The target was an HTH luxR-type domain-containing protein from Hamiltonella, possibly just one domain of it.

Target sequence: MDPPVDTFTEKELDIIFYAFQKLSPKDIGIKLSLFHRTVENRLQGIYDKIKVNSLDGLIEYCHTTGLDHHVPKKWLREGVGFFW

Starting antibody Fv, numbered sequentially along its heavy (H:) and light (L:) chains: VH: DVQLQESGPSLVKPSQTLSLTCSVTGDSIANDYWSWIRKFPGNRLEYMGYVLSEENKGYNPSLKSRISITRDTSKNQYYLDLNSVTTEDTATYYCANMSNLYWGQGTLVTVSA VL: DIVLTQSPATLSVTPGNSVSLSCRASQSIYKDLHWYQQKSHESPRLLIKFANERESGIPSRFSGSGSGTDFTLSINSVETEDFGMYFCQQNLDVMVTFGGGTKLEIK

The two are predicted to dock like this:
């Protein structure tokens, strides 16, 4: 069963990848070169899209759909850990 | 309430280095992005770059190696150095926090012989 | 480098009429687009953040719309204090860019 990666933009998937690891919006911003308010707003957009209202809801969505196994495309370009 | 205030010379000679200070009050400058922006006499805005830390900075490619943005967290200040200025660098210079979209008051710097 | 193209460059309007200002991005910037007003010798004044969120204290006659590449700032019933420069700004990431501006002037 393929995870619902087509539901999200590449930038949303990057946010989801770090949010699932429970990084704060500020720490996600440092990882992705984004301002923390940008991260907060993108998270809210993601929550609205999948009809949850919290990080815990997003984490459960990722587990249920298999999205927790997705690795962002930027990691594919860097060639790290993508040959499963 | 976070406030940003620019300071430095209002007149700089061509070929010299333009050096400005941004003093921040109401919050620590640690662990956030702090920026410099300038407005030319024709009302064009240019993002010059940011500093997060010594190892995490980004500059507008149009400024190449002429620009340096540094910070001093003990003084809660960050700085702009723009080398080898010409009259085309005449502008109003703003410090800014683009995370919260806060702007300083701006300071006009004229580059003139 | 993300280019923001504002149109028109100058917009002449009689007070009381409504106007729309356009900002187009060279690539998708989602909703990471902000609108500012700047009067002479003042710092930019944030009007709309994230395409459509009016900043606190901004009159309701200002509104924003759009996503992706096409964005609009609307001013319903322009007042005399609204004349000046208007800029769009994107922050898709930490390397920010600005549009060239639209001058709103009295007709």
């Amino acid at each position: 069963m393929d995870p619902p990666v087509d539901t999200f933009t590449e930038k949303e998937l990057d946010i989801i990848f770090y949010a699932f690891q429970k990084l704060s919006p500020k720490d996600i911003g440092i990882k992705l070169s984004l301002f923390h308010r940008t991260v907060e707003n993108r998270l809210q957009g993601i929550y609205d899209k999948i009809k949850v209202n919290s990080l815990d809801g997003l984490i459960e969505y990722c587990h249920t759909t298999g999205l927790d196994h997705h690795v962002p495309k930027k990691w594919l370009r860097e060639g790290v850990g993508f040959f499963w | 309430d976070v406030q940003l205030q620019e300071s430095g010379p209002s007149l700089v000679k061509p070929s010299q280095t333009l050096s400005l200070t941004c003093s921040v009050t109401g919050d620590s400058i640690a662990n956030d992005y702090w920026s410099w922006i300038r407005k030319f006499p024709g009302n064009r805005l240019e993002y010059m770059g940011y500093v997060l830390s010594e190892e995490n900075k980004g500059y507008n490619p149009s400024l190449k190696s002429r620009i340096s943005i540094t910070r001093d967290t003990s003084k809660n200040q960050y700085y702009l150095d723009l080398n080898s200025v010409t009259t085309e660098d005449t502008a109003t210079y703003y410090c800014a926090n683009m995370s919260n979209l806060y702007w300083g008051q701006g300071t006009l710097v004229t580059v003139s012989a | 480098d993300i280019v923001l193209t504002q149109s028109p460059a100058t917009l002449s309007v009689t007070p009381g009429n409504s106007v729309s200002l356009s900002c187009r991005a060279s690539q998708s910037i989602y909703k990471d687009l902000h609108w500012y007003q700047q009067k002479s010798h003042e710092s930019p004044r944030l009007l709309i953040k994230f395409a459509n969120e009016r900043e606190s204290g901004i009159p309701s006659r200002f509104s924003g719309s759009g996503s992706g590449t096409d964005f609009t700032l609307s001013i319903n019933s322009v007042e005399t204090e609204d004349f000046g420069m208007y800029f769009c700004q994107q922050n898709l990431d930490v390397m920010v860019t600005f549009g060239g501006g639209t001058k709103l002037e009295i007709k």

All structures and binding outcomes here were model predictions, and experiments might show something different.

## Step 1: L:Asp32

The predicted binding call for L: aspartate 32 to leucine was no real change. In CDR-L1, the aspartate had formed a salt bridge with target Arg42, whereas the leucine lay against target Thr38. The new nonpolar contact may have offset the lost charge pairing, or the bridge may have been worth little. The starting design remained the running best.

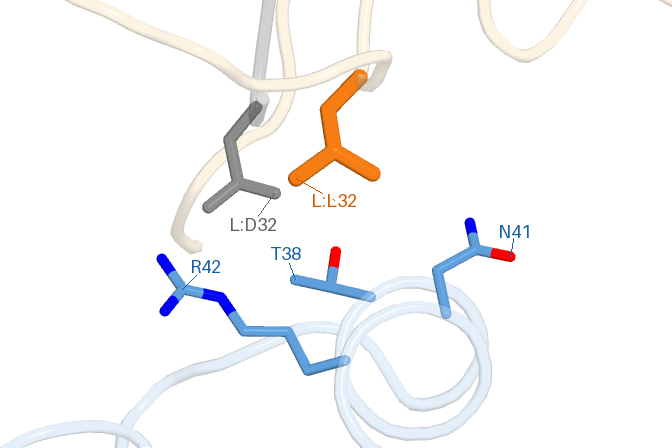
L: aspartate 32 to leucine, with the old side chain in gray, the new one in orange, and target Thr38, Asn41 and Arg42 in blue. Dashes in these pictures mark polar contacts in a single prediction; the text goes by what most predictions agree on, which may be fewer bonds.

## Step 2: H:Tyr33

With H: tyrosine 33 to leucine, the binder likely ranked far below the running best. This CDR-H1 tyrosine had rested against target Phe35 and hydrogen-bonded to the backbone of target Gly29. The leucine variant could not be placed reliably, so its contacts were unknown. Leucine has neither ring nor hydroxyl, and this step could not separate the two losses. The tyrosine stayed.

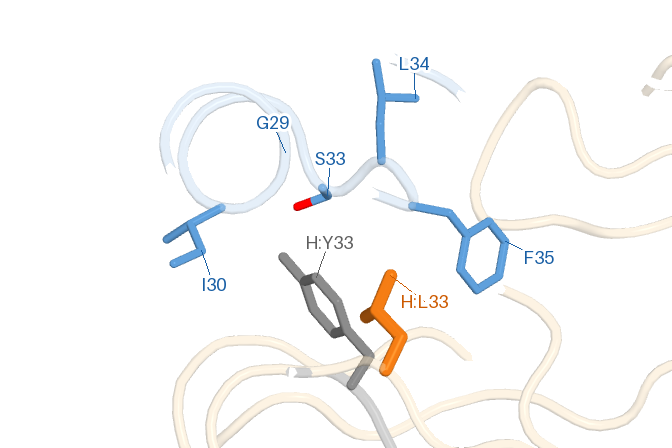
H: tyrosine 33 to leucine, shown with target Gly29, Ile30, Ser33, Leu34 and Phe35.

## Step 3: H:Ser99

With H: serine 99 to glutamate, predicted binding held steady. The serine, in CDR-H3, had touched target Phe35. Glutamate kept that contact and reached target His36, hydrogen-bonding to both its side chain and its backbone, while L:Phe50 lost touch with target Asn41. The cost of drawing a carboxylate out of water may have cancelled the new bonds. The substitution was not kept.

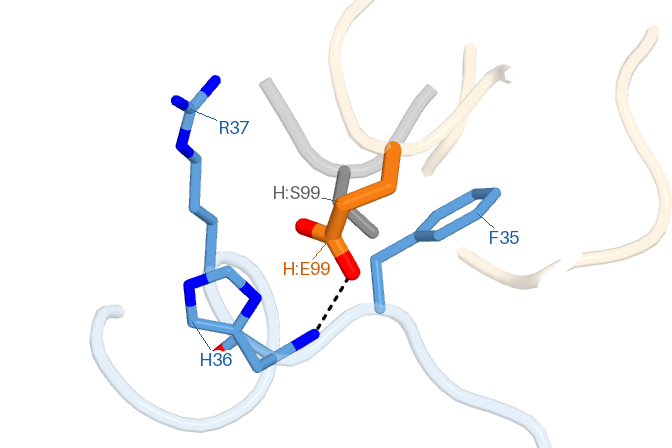
H: serine 99 to glutamate, beside target Phe35, His36 and Arg37.

## Step 4: H:Asp32

For H: aspartate 32 to glutamate, the computed binding call was essentially no change. Both side chains only grazed target Lys26 and His36 from CDR-H1. The extra methylene preserved the negative charge without creating a salt bridge to the lysine, and the aspartate was retained.

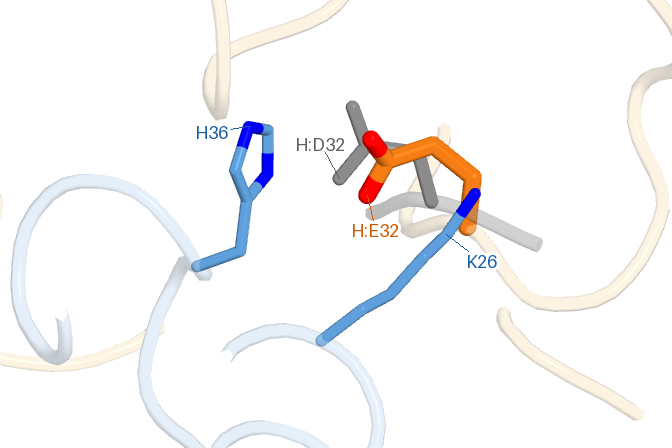
H: aspartate 32 to glutamate, near target Lys26 and His36.

## Step 5: H:Ser99

Changing H: serine 99 to leucine likely put the binder below the running best. Leucine added contact with target His36 to that with Phe35, and the L:Leu92 backbone gained a hydrogen bond to target Thr38. L:Lys49 was also no longer close to the like-charged target Arg37.

However, H:Tyr33 lost its bond to target Gly29, and H:Met98 came away from target Phe35. A branched, nonpolar side chain seemed to unsettle its neighbors where the flexible, polar glutamate had been accommodated. Serine stayed.

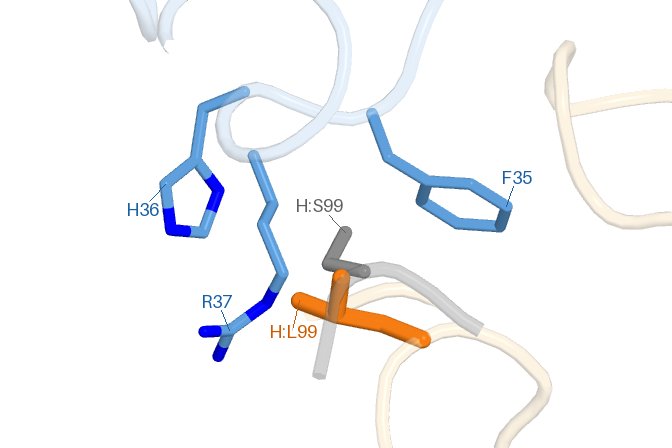
H: serine 99 to leucine, with target Phe35, His36 and Arg37.

## Step 6: H:Tyr33

With H: tyrosine 33 to threonine, modelled binding weakened. Threonine still touched target Phe35 but made no hydrogen bond to the Gly29 backbone, and L:Phe50 lost its contact with target Asn41. As with leucine, a smaller, nonaromatic side chain appeared to be a poor stand-in for the ring. The substitution was dropped.

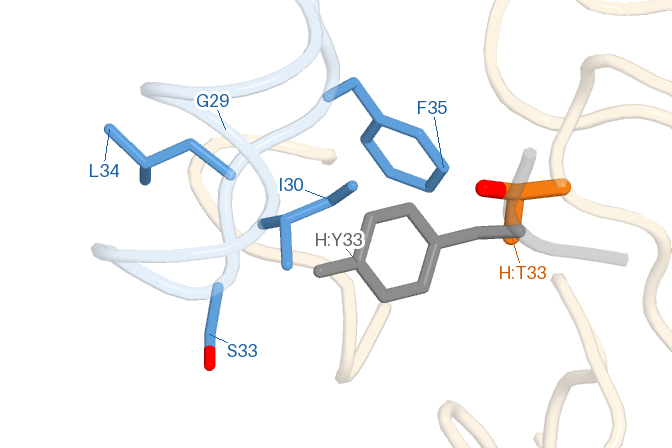
H: tyrosine 33 to threonine, shown against target Gly29, Ile30, Ser33, Leu34 and Phe35.

## Step 7: L:Phe50

The predicted call on binding for L: phenylalanine 50 to leucine was little change. The CDR-L2 ring had lain against target Arg37 and Asn41, and leucine kept only Asn41. Elsewhere, H:Ser99 gained hydrogen bonds to target His36 and the Arg37 backbone, L:Tyr30 met target Lys11, and L:Lys49 was no longer near Arg37. These shifts may have compensated for removing the ring from the arginine. The running best was unchanged.

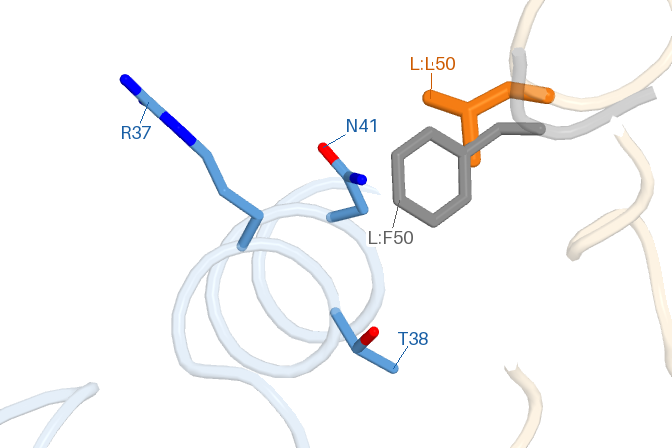
L: phenylalanine 50 to leucine, alongside target Arg37, Thr38 and Asn41.

## Step 8: L:Asp93

With L: aspartate 93 to asparagine, the binder likely ranked alongside the running best. Before and after, this CDR-L3 residue made only glancing contact with the target loop of Ser33, Leu34 and Phe35. Those residues are uncharged, which may explain why removing a charge while keeping the shape mattered little. The substitution was not carried forward.

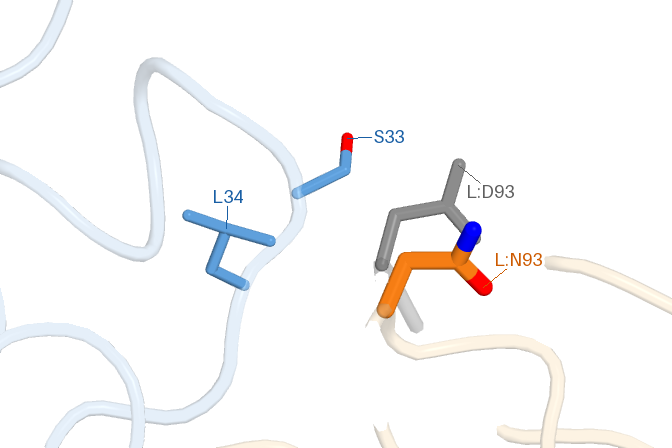
L: aspartate 93 to asparagine, near target Ser33 and Leu34.

## Step 9: L:Leu92

After L: leucine 92 to arginine, expected binding stayed about level. The CDR-L3 leucine had leaned on target Arg42 and hydrogen-bonded to it through its own backbone. Arginine lost both interactions and brought a positive charge close to target Lys11. That looked unfavorable, so the contacts did not explain the neutral result. Leucine was retained.

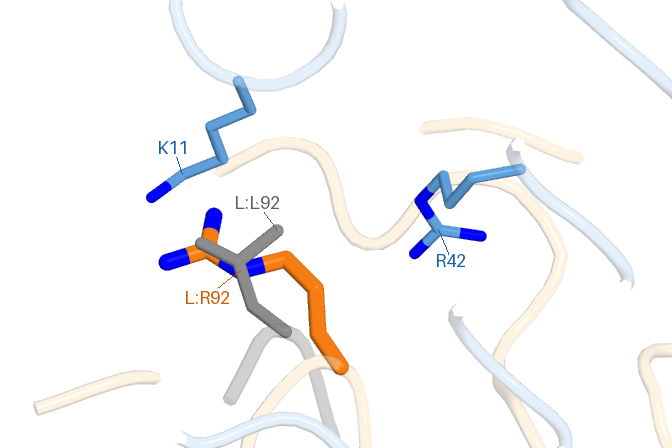
L: leucine 92 to arginine, with target Lys11 and Arg42.

## Step 10: H:Tyr33

The computed binding call for H: tyrosine 33 to arginine was a loss. Arginine hydrogen-bonded to the target backbone at Gly29, as tyrosine had, and also at Leu34, but gave up the contact with Phe35. L:Phe50 left target Asn41, and L:Lys49 was no longer close to target Arg37. Backbone hydrogen bonds apparently could not replace an aromatic ring against Phe35, and the tyrosine stayed.

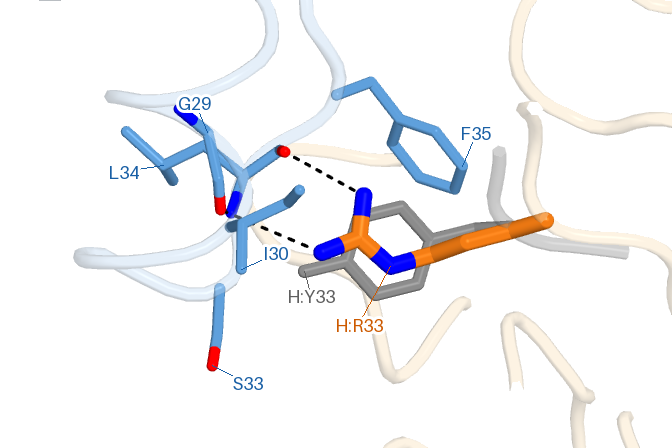
H: tyrosine 33 to arginine, drawn with target Gly29, Ile30, Ser33, Leu34 and Phe35.

## Step 11: H:Asn100

With H: asparagine 100 to proline, the binder was predicted to fall below the running best. The asparagine had only brushed target His36 and Arg37, and proline made no lasting contact. So little was lost directly that the cause may have lain within CDR-H3, since proline restricts the backbone and removes its amide hydrogen. The substitution was discarded.

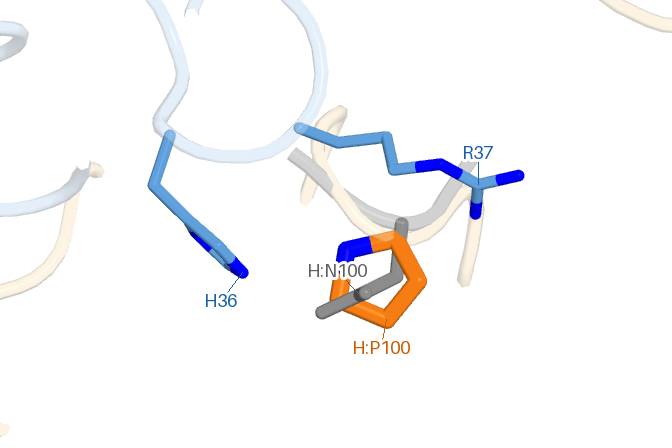
H: asparagine 100 to proline, near target His36 and Arg37.

## Step 12: L:Val94

With L: valine 94 to histidine, predicted binding weakened sharply. From CDR-L3, the valine had nestled against target Ser33, Leu34 and Phe35, with a backbone-to-backbone hydrogen bond to Ser33. No dependable bound arrangement emerged for histidine. Its larger, polar ring plausibly did not fit where the two backbones came so close. Valine stayed.

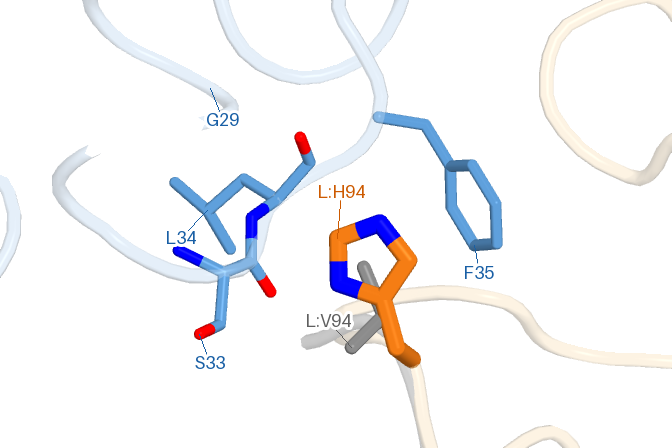
L: valine 94 to histidine, shown with target Gly29, Ser33, Leu34 and Phe35.

## Step 13: H:Tyr33

For H: tyrosine 33 to phenylalanine, the predicted binding call was a gain. The ring stayed against target Phe35, and nonpolar contact with Gly29 replaced the hydrogen bond. L:Phe50 again lost target Asn41, a change that had now accompanied better, worse and level outcomes.

Taken with leucine, threonine and arginine, this suggested that the ring was the valuable part of tyrosine. Glycine leaves a helix surface open for a flat group, and dropping the hydroxyl may have let the ring settle there. This design became the running best.

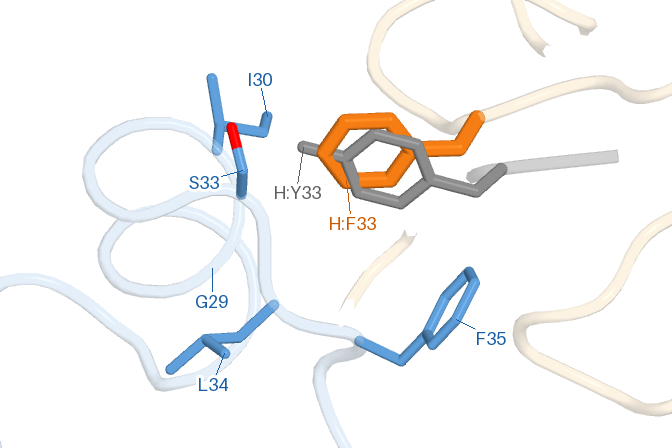
H: tyrosine 33 to phenylalanine, with target Gly29, Ile30, Ser33, Leu34 and Phe35.

## Step 14: H:Ser99

With H: serine 99 to tryptophan, the binder likely ranked far below the running best. In the design carrying H:Phe33, the serine only skimmed target Phe35 and His36. The tryptophan variant yielded no trustworthy complex to inspect. Together with glutamate and leucine, it suggested room for a small or flexible polar side chain but not for hydrophobic bulk. Serine was kept.

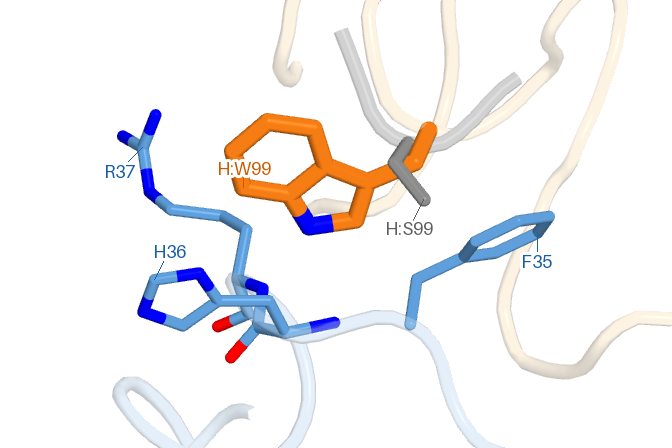
H: serine 99 to tryptophan, beside target Phe35, His36 and Arg37.

## Step 15: L:Asn91

With L: asparagine 91 to isoleucine, modelled binding improved. Both residues touched target Phe35 from CDR-L3, so the likely difference was the quality of that contact. Isoleucine offered the phenyl ring a hydrocarbon surface in place of a polar amide, which is costly to shield from water. The substitution joined H:Phe33 in the new running best.

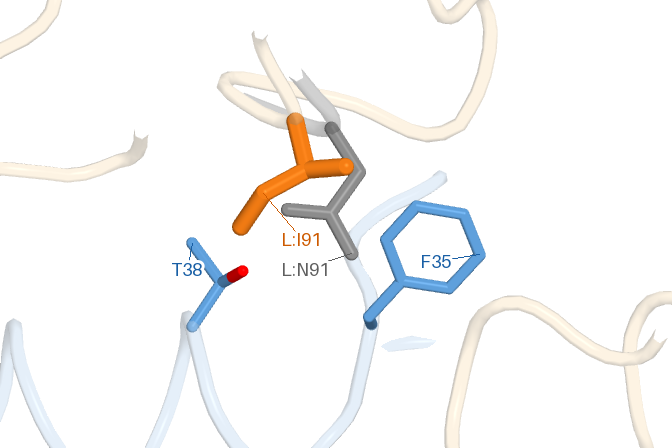
L: asparagine 91 to isoleucine, next to target Phe35 and Thr38.

## Step 16: L:Tyr30

The computed binding call for L: tyrosine 30 to leucine was no clear change. Leucine lay against target Arg42, as the CDR-L1 tyrosine had. The L:Leu92 backbone also regained its hydrogen bond to Arg42, which the running best lacked. An aromatic ring seemed optional here, but leucine offered no evident advantage and was not adopted.

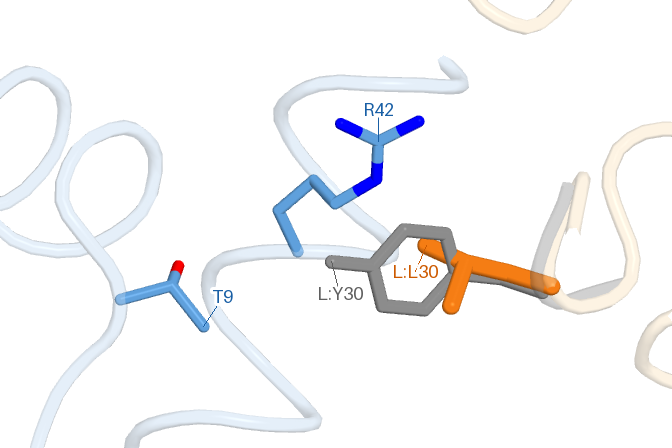
L: tyrosine 30 to leucine, with target Thr9 and Arg42.

## The resulting design

The best design overall came from step 15 and carried H: tyrosine 33 to phenylalanine and L: asparagine 91 to isoleucine. It was predicted to bind far better than the start, with moderate confidence in the modelled interface.

Final sequence: VH: DVQLQESGPSLVKPSQTLSLTCSVTGDSIANDFWSWIRKFPGNRLEYMGYVLSEENKGYNPSLKSRISITRDTSKNQYYLDLNSVTTEDTATYYCANMSNLYWGQGTLVTVSA VL: DIVLTQSPATLSVTPGNSVSLSCRASQSIYKDLHWYQQKSHESPRLLIKFANERESGIPSRFSGSGSGTDFTLSINSVETEDFGMYFCQQILDVMVTFGGGTKLEIK

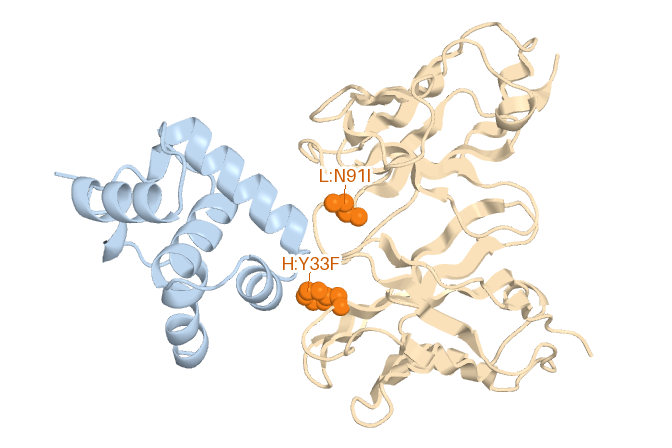
The whole final complex, with the target in pale blue, the binder in pale orange, and the side chains that differ from the start as orange spheres.

## What this target wanted

Above all, the predictions favored a close, nonpolar surround for target Phe35, supplied by H:Phe33, H:Met98, L:Ile91, L:Val94 and L:Val96. Position H:33 called for an aromatic ring, best without a hydroxyl, and in the final model it also covered target Gly29, Ile30 and Ser33. At L:91, isoleucine was preferred to a polar amide. At L:94, the compact valine, with its backbone bond to target Ser33, was worth preserving. H:Met98 and L:Val96 were never varied, nor were H:Leu52 against target Ile30 and H:Asn31, whose backbone bonded to target Lys26.

The contacts around target Arg37 and Arg42 were more forgiving. Single substitutions at L:30, L:32, L:50 and L:92 left predicted binding about level, even when the salt bridge was removed, as did conservative changes at H:32 and L:93.

The predictions disfavored the nonaromatic residues tried at H:33, hydrophobic bulk at H:99, proline at H:100 and histidine at L:94. Added hydrogen bonds brought no predicted gain in themselves, whereas both improvements came from making a side chain already touching target Phe35 less polar with little change in size.